Engineer: The target is a DUF3006 domain-containing protein from Eubacteriales.

Target sequence: MAKYQQYESVLLRDGQIGTIVEVFEPDFYLVDIGHSPKDWDNIDITEADILRKATKEELEREYQESMRQLREQGILE

Starting binder: MSEEEIKKVIEKLKKTFLDHLDEEFKRNYEKLKALAPNLSEEQKTKIVSERLARIFTNKVAQVVKRLRQ

Co-folded model of the target and the binder:
């Protein structure tokens, strides 16, 4: 059984926070990353690339960074 | 945020994503070519197209959800 589930957010070894969008047993994942339309991406990773589940504070920080970038890009006011 | 404001944000997200789409398509295509050299041109195009559509759909929904909170 895979350690992480669909729609969980995880901290990756490279420091990025991503959201699992597909789980392929036993340990392969598709993960959405990025903060704005310029860098949104879907990456293929294994369990070894995941450090742990992201914390609530990390998710809030990710949200605020995304909002900051969307304002900078003129998408939000 | 009003429904009109949300619609404007969605349109701007779409415009920005589309402006970057050719670069993202090329980058994802080359990644797939390296990882799965046995796939046909048609198969690679379909997979990359589906991934990019999924990224857009999921990310826009996530942004809209947060804006409504």
């Amino acid at each position: 059984m895979a350690k992480y589930q669909q729609y969980e957010s995880v901290l990756l070894r490279d420091g990025q926070i991503g959201t699992i969008v597909e789980v392929f047993e036993p340990d392969f994942y598709l993960v959405d990353i990025g903060h704005s339309p310029k860098d949104w991406d879907n990456i293929d990773i294994t369990e070894a690339d995941i450090l742990r589940k992201a914390t609530k504070e990390e998710l809030e920080r990710e949200y605020q960074e995304s909002m900051r970038q969307l304002r900078e890009q003129g998408i939000l006011e | 945020m009003s429904e009109e404001e949300i619609k404007k944000v969605i349109e701007k997200l779409k415009k920005t994503f589309l402006d970057h789409l050719d670069e993202e398509f090329k980058r994802n295509y080359e990644k797939l070519k390296a990882l799965a050299p046995n796939l046909s041109e048609e198969q690679k195009t379909k997979i990359v197209s589906e991934r990019l559509a999924r990224i857009f759909t999921n990310k826009v929904a996530q942004v809209v959800k947060r804006l409504r909170q």

All structures and binding outcomes here are computed predictions, not measurements.

The first candidate is F17M. Binder Phe17, in helix 1, rests against target Pro37 and Trp40. What happens to affinity?

Analyst: Predicted affinity falls sharply, and no reliable binding arrangement emerges. Flexible methionine probably cannot replace a flat aromatic face against those rings.

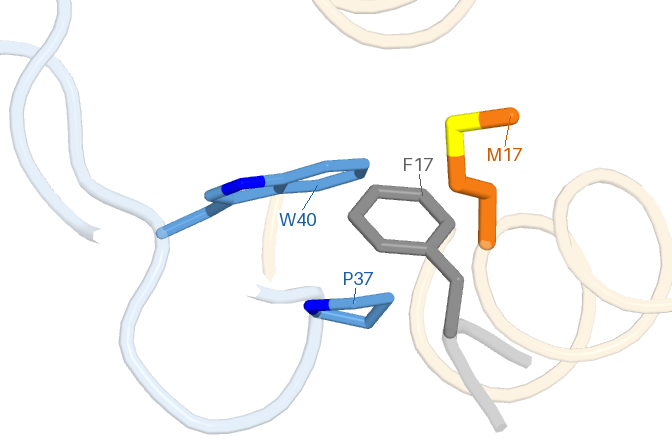
F17M beside target Pro37 and Trp40, with the old side chain gray, the new one orange and target residues blue. In every panel, a dashed line is a polar contact in that particular model; a bond that most other predictions lack is treated as absent in the text.

Engineer: Binder Arg66, in helix 2, forms a salt bridge with target Glu60 and touches Tyr63. Is R66K likely to make the binder stickier?

Analyst: No, predicted binding is about the same. Lysine keeps the Tyr63 contact without the bridge, suggesting that the bridge adds little. The start remains the working design.

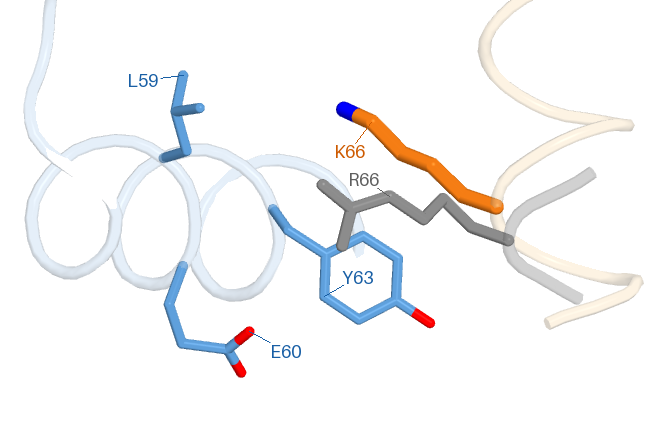
R66K with target Glu60 and Tyr63.

Engineer: How would you classify R66L, which removes the charge facing target Glu60 altogether?

Analyst: Neutral for predicted affinity, so Arg66 stays. Leucine also lies against target Tyr63, so packing may matter more here than charge.

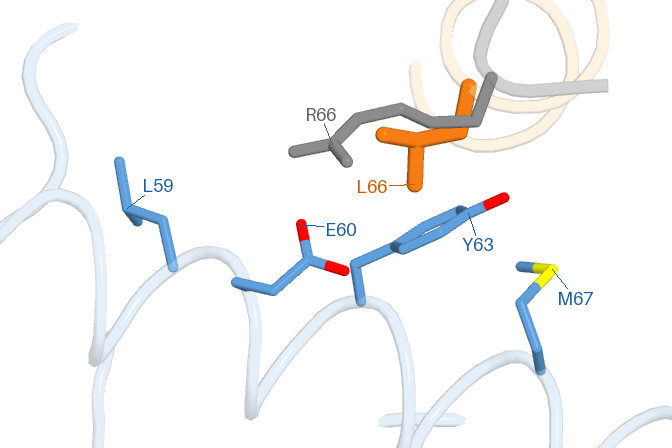
R66L with target Glu60, Tyr63 and Met67.

Engineer: Binder Leu13, in helix 1, sits among target Pro37, Trp40, Leu70 and Ile75. What does L13F do to affinity?

Analyst: Modelled affinity drops steeply, with no convincing complex. This hydrophobic pocket probably fits leucine too closely to admit a bulkier ring.

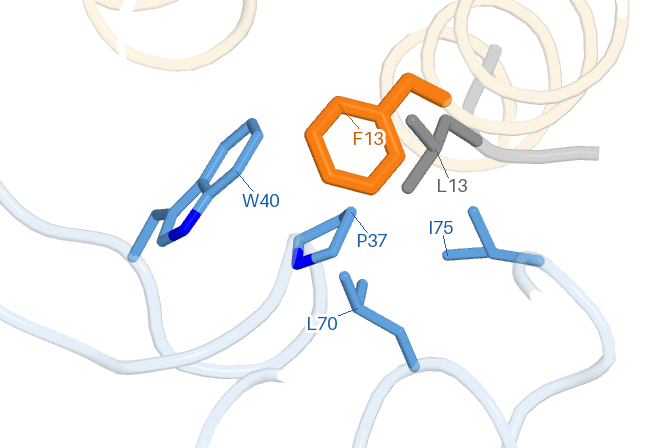
L13F among target Pro37, Trp40, Leu70 and Ile75.

Engineer: Would F17N, replacing the binder ring that meets target Pro37 and Trp40, give a stickier candidate?

Analyst: No, it is predicted to be less sticky. Small, polar asparagine only grazes Pro37, again suggesting that aromatic packing matters. The contacts don't explain why methionine fares worse.

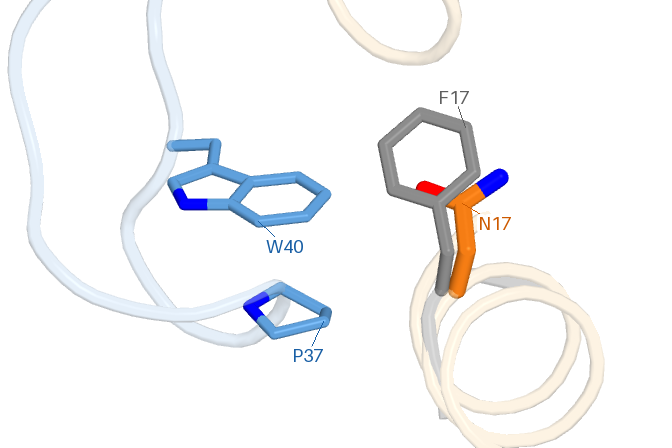
F17N beside target Pro37 and Trp40.

Engineer: Binder Arg51, in helix 2, makes a salt bridge with target Asp44. Is R51H enhancing, neutral or detrimental?

Analyst: Detrimental to computed affinity. Histidine touches target Asn42 instead, and is probably too short and too weakly charged to pair with Asp44. Binder Lys31 also loses its bridge to target Asp41.

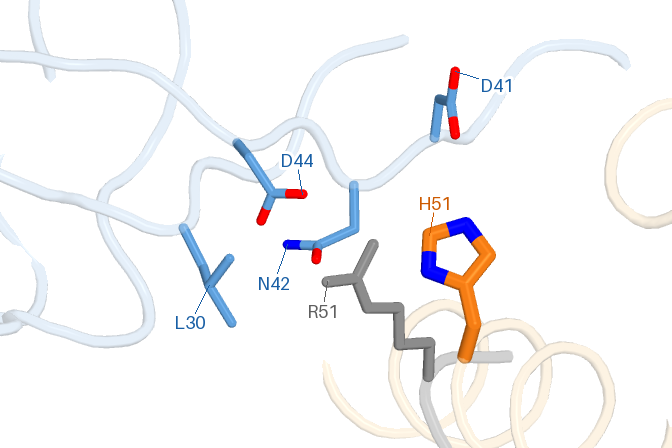
R51H with target Asp41, Asn42 and Asp44.

Engineer: In the working design, Lys31 reaches target Asp41 from helix 1. What happens to affinity with K31R?

Analyst: Predicted affinity rises, and this becomes the working design. Arginine keeps the salt bridge and adds a hydrogen bond to the backbone of target Asn42. Its broad guanidinium group can apparently serve both partners at once.

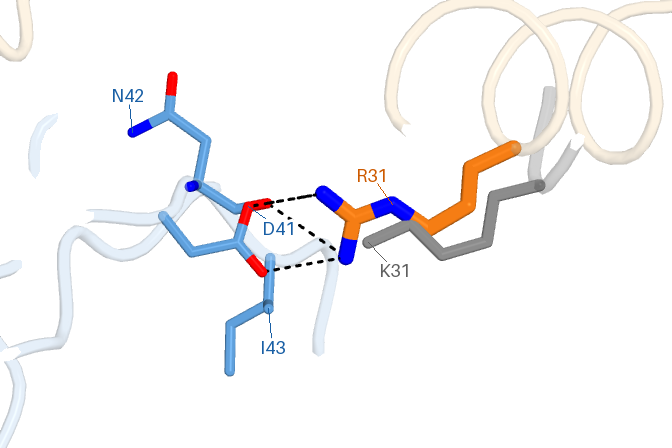
K31R with target Asp41 and Asn42.

Engineer: Binder Lys59, in helix 2, lies along target Trp40 and hydrogen-bonds to the Gly34 backbone. Is K59E likely to tighten binding?

Analyst: No, binding is expected to weaken. Glutamate still touches Trp40, but loses the hydrogen bond and sits near target Asp32, which probably repels it. Binder Arg51 also loses a contact with target Leu30, and binder Arg66 its salt bridge.

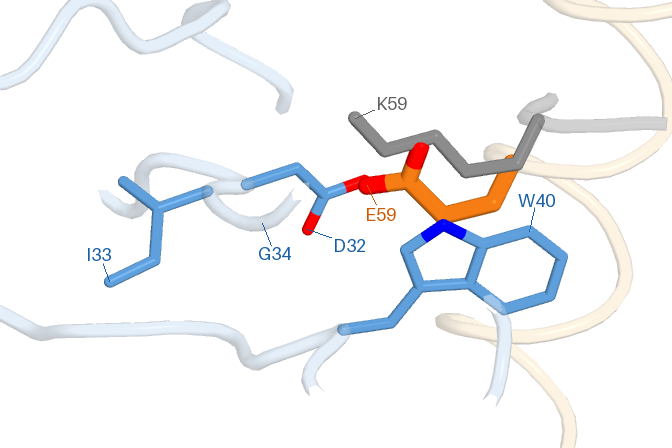
K59E with target Asp32, Gly34 and Trp40.

Engineer: How would you classify L13F with Arg31 in place? Binder Leu13 still meets target Pro37, Trp40, Leu70 and Ile75.

Analyst: Strongly detrimental in the prediction, with no dependable bound structure. The added hydrogen bond elsewhere seems unable to offset crowding in this pocket.

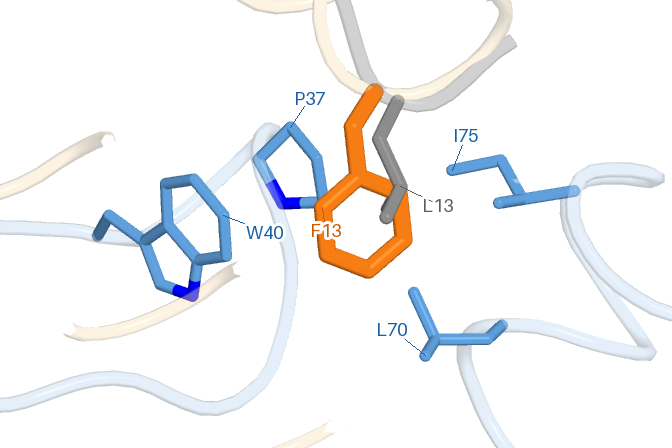
L13F surrounded by target Pro37, Trp40, Leu70 and Ile75.

Engineer: Binder Arg51 now touches target Leu30 as well as pairing with Asp44. How does affinity respond to R51Y?

Analyst: Computed affinity falls a long way, and the binder's placement becomes uncertain. Tyrosine cannot supply the positive charge, and its rigid ring may fit poorly.

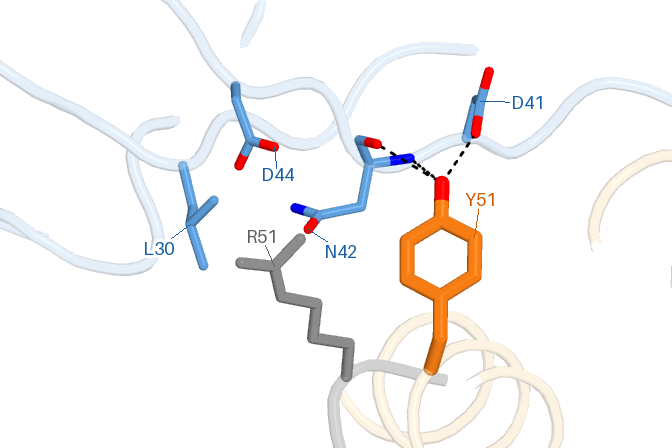
R51Y with target Leu30, Asn42 and Asp44.

Engineer: Binder Thr16, in helix 1, nestles against target Pro37 and Lys38. Is T16W likely to make it stickier?

Analyst: No, it is predicted to be far less sticky. No trustworthy arrangement appears, perhaps because tryptophan is too large to sit so close to this target loop.

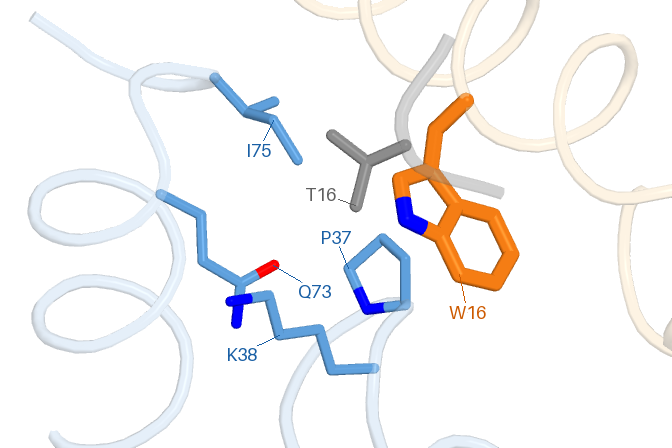
T16W with target Pro37, Lys38 and Ile75.

Engineer: Classify R51M, which replaces the binder arginine spanning target Leu30 and Asp44.

Analyst: Severely detrimental to modelled affinity. Methionine finds no lasting partner, so length without charge seems insufficient. Binder Lys59 gains contacts with target Asp32 and Ile33, but binder Arg31 loses its backbone hydrogen bond and binder Arg54 its bridge to target Glu22.

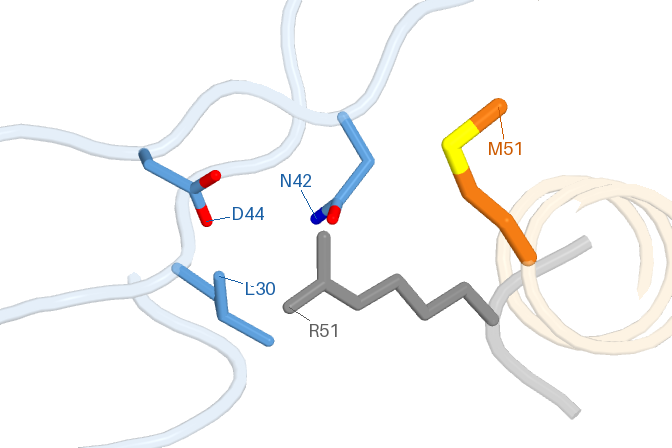
R51M with target Leu30, Asn42 and Asp44.

Engineer: What happens to affinity if that same arginine, beside target Leu30 and Asp44, undergoes the mutation R51P?

Analyst: Predicted affinity falls. Proline touches target Asn42, forms no salt bridge and may distort helix 2. Binder Lys59 gains contact with target Asp32, while binder Val63 and Leu67 leave target Leu70 and Leu76. Why proline costs less than methionine is unclear from the contacts.

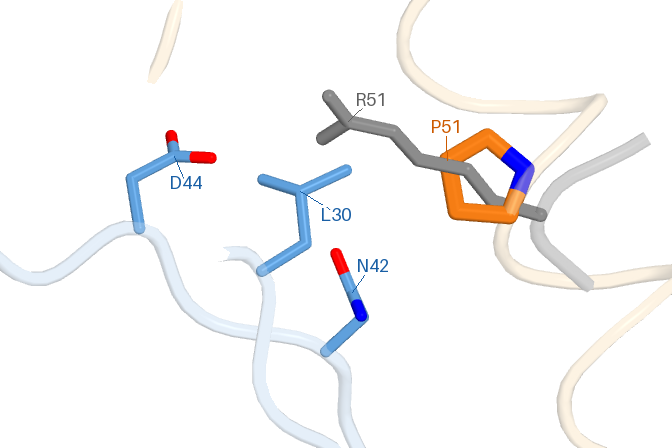
R51P with target Leu30, Asn42 and Asp44.

Engineer: Would K59W make the binder stickier? It replaces the lysine contacting target Trp40 and the Gly34 backbone.

Analyst: No, much weaker binding is expected, and no credible complex forms. Like glutamate, tryptophan lacks the amino tip that reaches the backbone, and its bulk may add crowding.

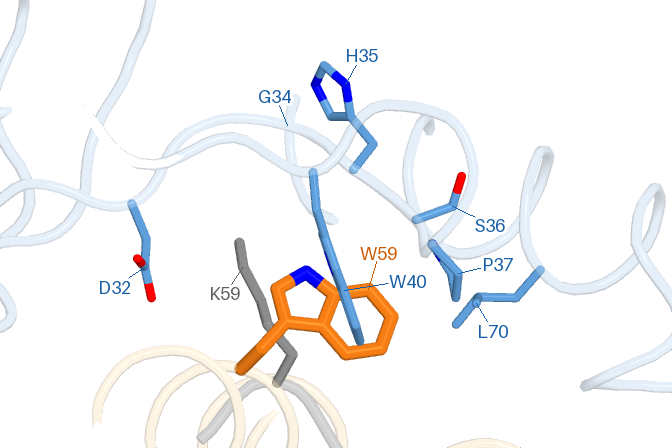
K59W with target Asp32, Gly34 and Trp40.

Engineer: Binder Arg27, in helix 1, forms a salt bridge with target Asp41. Is R27Y enhancing, neutral or detrimental?

Analyst: Detrimental to predicted binding. Tyrosine only brushes Asp41, suggesting that the charge pair matters even with binder Arg31 nearby. The working design still carries only K31R.

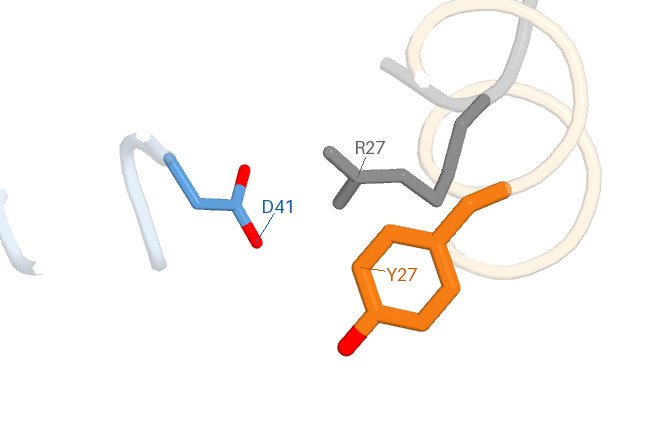
R27Y beside target Asp41.

Engineer: Binder Arg66 still pairs with target Glu60 and leans on Tyr63. What does R66W do to affinity?

Analyst: Modelled affinity rises, and R66W joins the working design. Tryptophan spreads across target Tyr63, Ser66 and Met67, covering more of that helix than lysine or leucine does. This probably outweighs losing the salt bridge. Elsewhere, binder Lys59 gains contact with target Asp32, while binder Lys12 and Arg51 let go of target Gly34's fellow loop glycine, Gly74, and Leu30, respectively.

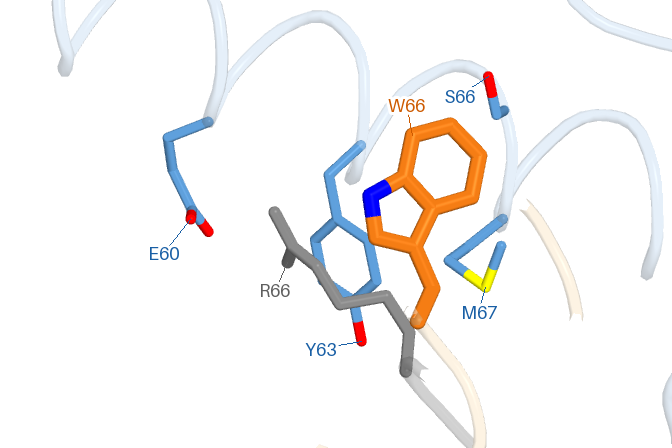
R66W with target Glu60, Tyr63, Ser66 and Met67.

Engineer: Binder Ile55, in helix 2, contacts target Trp40, Asp41 and Asn42. Is I55L likely to make it stickier?

Analyst: Yes, it is predicted to be stickier, and the mutation is kept. Leucine retains Trp40 and Asp41 and trades Asn42 for target Asp32. Binder Asn28 gains a hydrogen bond to target Asp41, binder Leu35 meets target Asp44, and binder Arg51 regains target Leu30. Moving the side chain's branch point may let both helices settle more snugly.

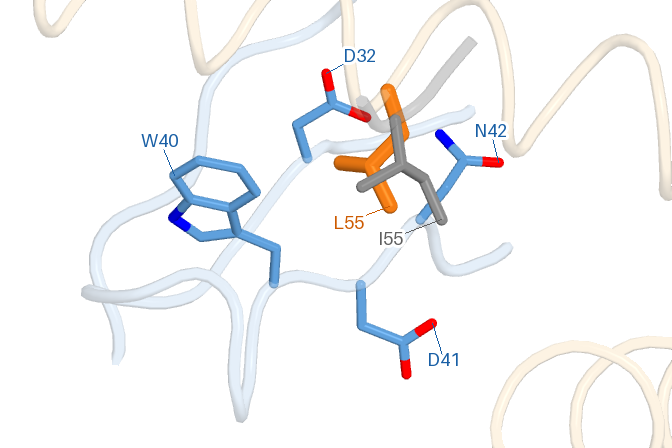
I55L with target Asp32, Trp40, Asp41 and Asn42.

Engineer: Which candidate is best overall?

Analyst: The one combining K31R, R66W and I55L. Its predicted binding is far better than the start's, and its interface is modelled with confidence.

Final sequence: MSEEEIKKVIEKLKKTFLDHLDEEFKRNYERLKALAPNLSEEQKTKIVSERLARLFTNKVAQVVKWLRQ

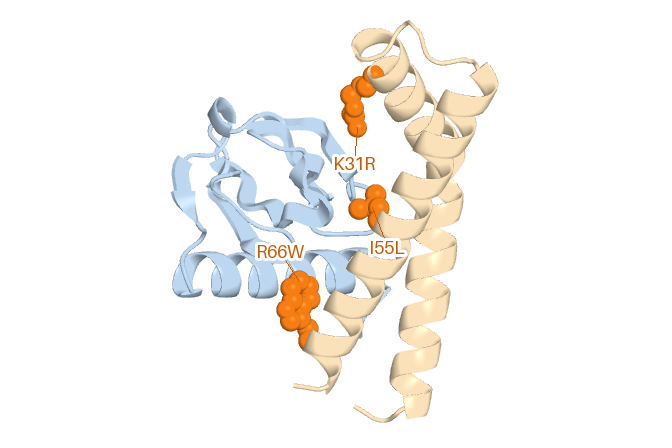
The whole final complex, with the target pale blue, the binder pale orange and side chains that differ from the start as orange spheres.

Engineer: What does this target want from a binder?

Analyst: The predictions favor closely fitted packing around target Pro37 and Trp40, with leucine at binder positions 13 and 55, phenylalanine at 17 and a compact residue such as threonine at 16.

Around that core, they favor positive side chains: binder Arg27 and Arg31 for target Asp41, binder Arg51 for target Asp44, and binder Lys59 for the target backbone at Gly34. At binder position 66, charge appears dispensable, and a broad aromatic face against the target helix does best.

They disfavor larger rings at binder positions 13, 16 and 59, negative charge near target Asp32, and giving up binder Phe17, Arg27 or Arg51.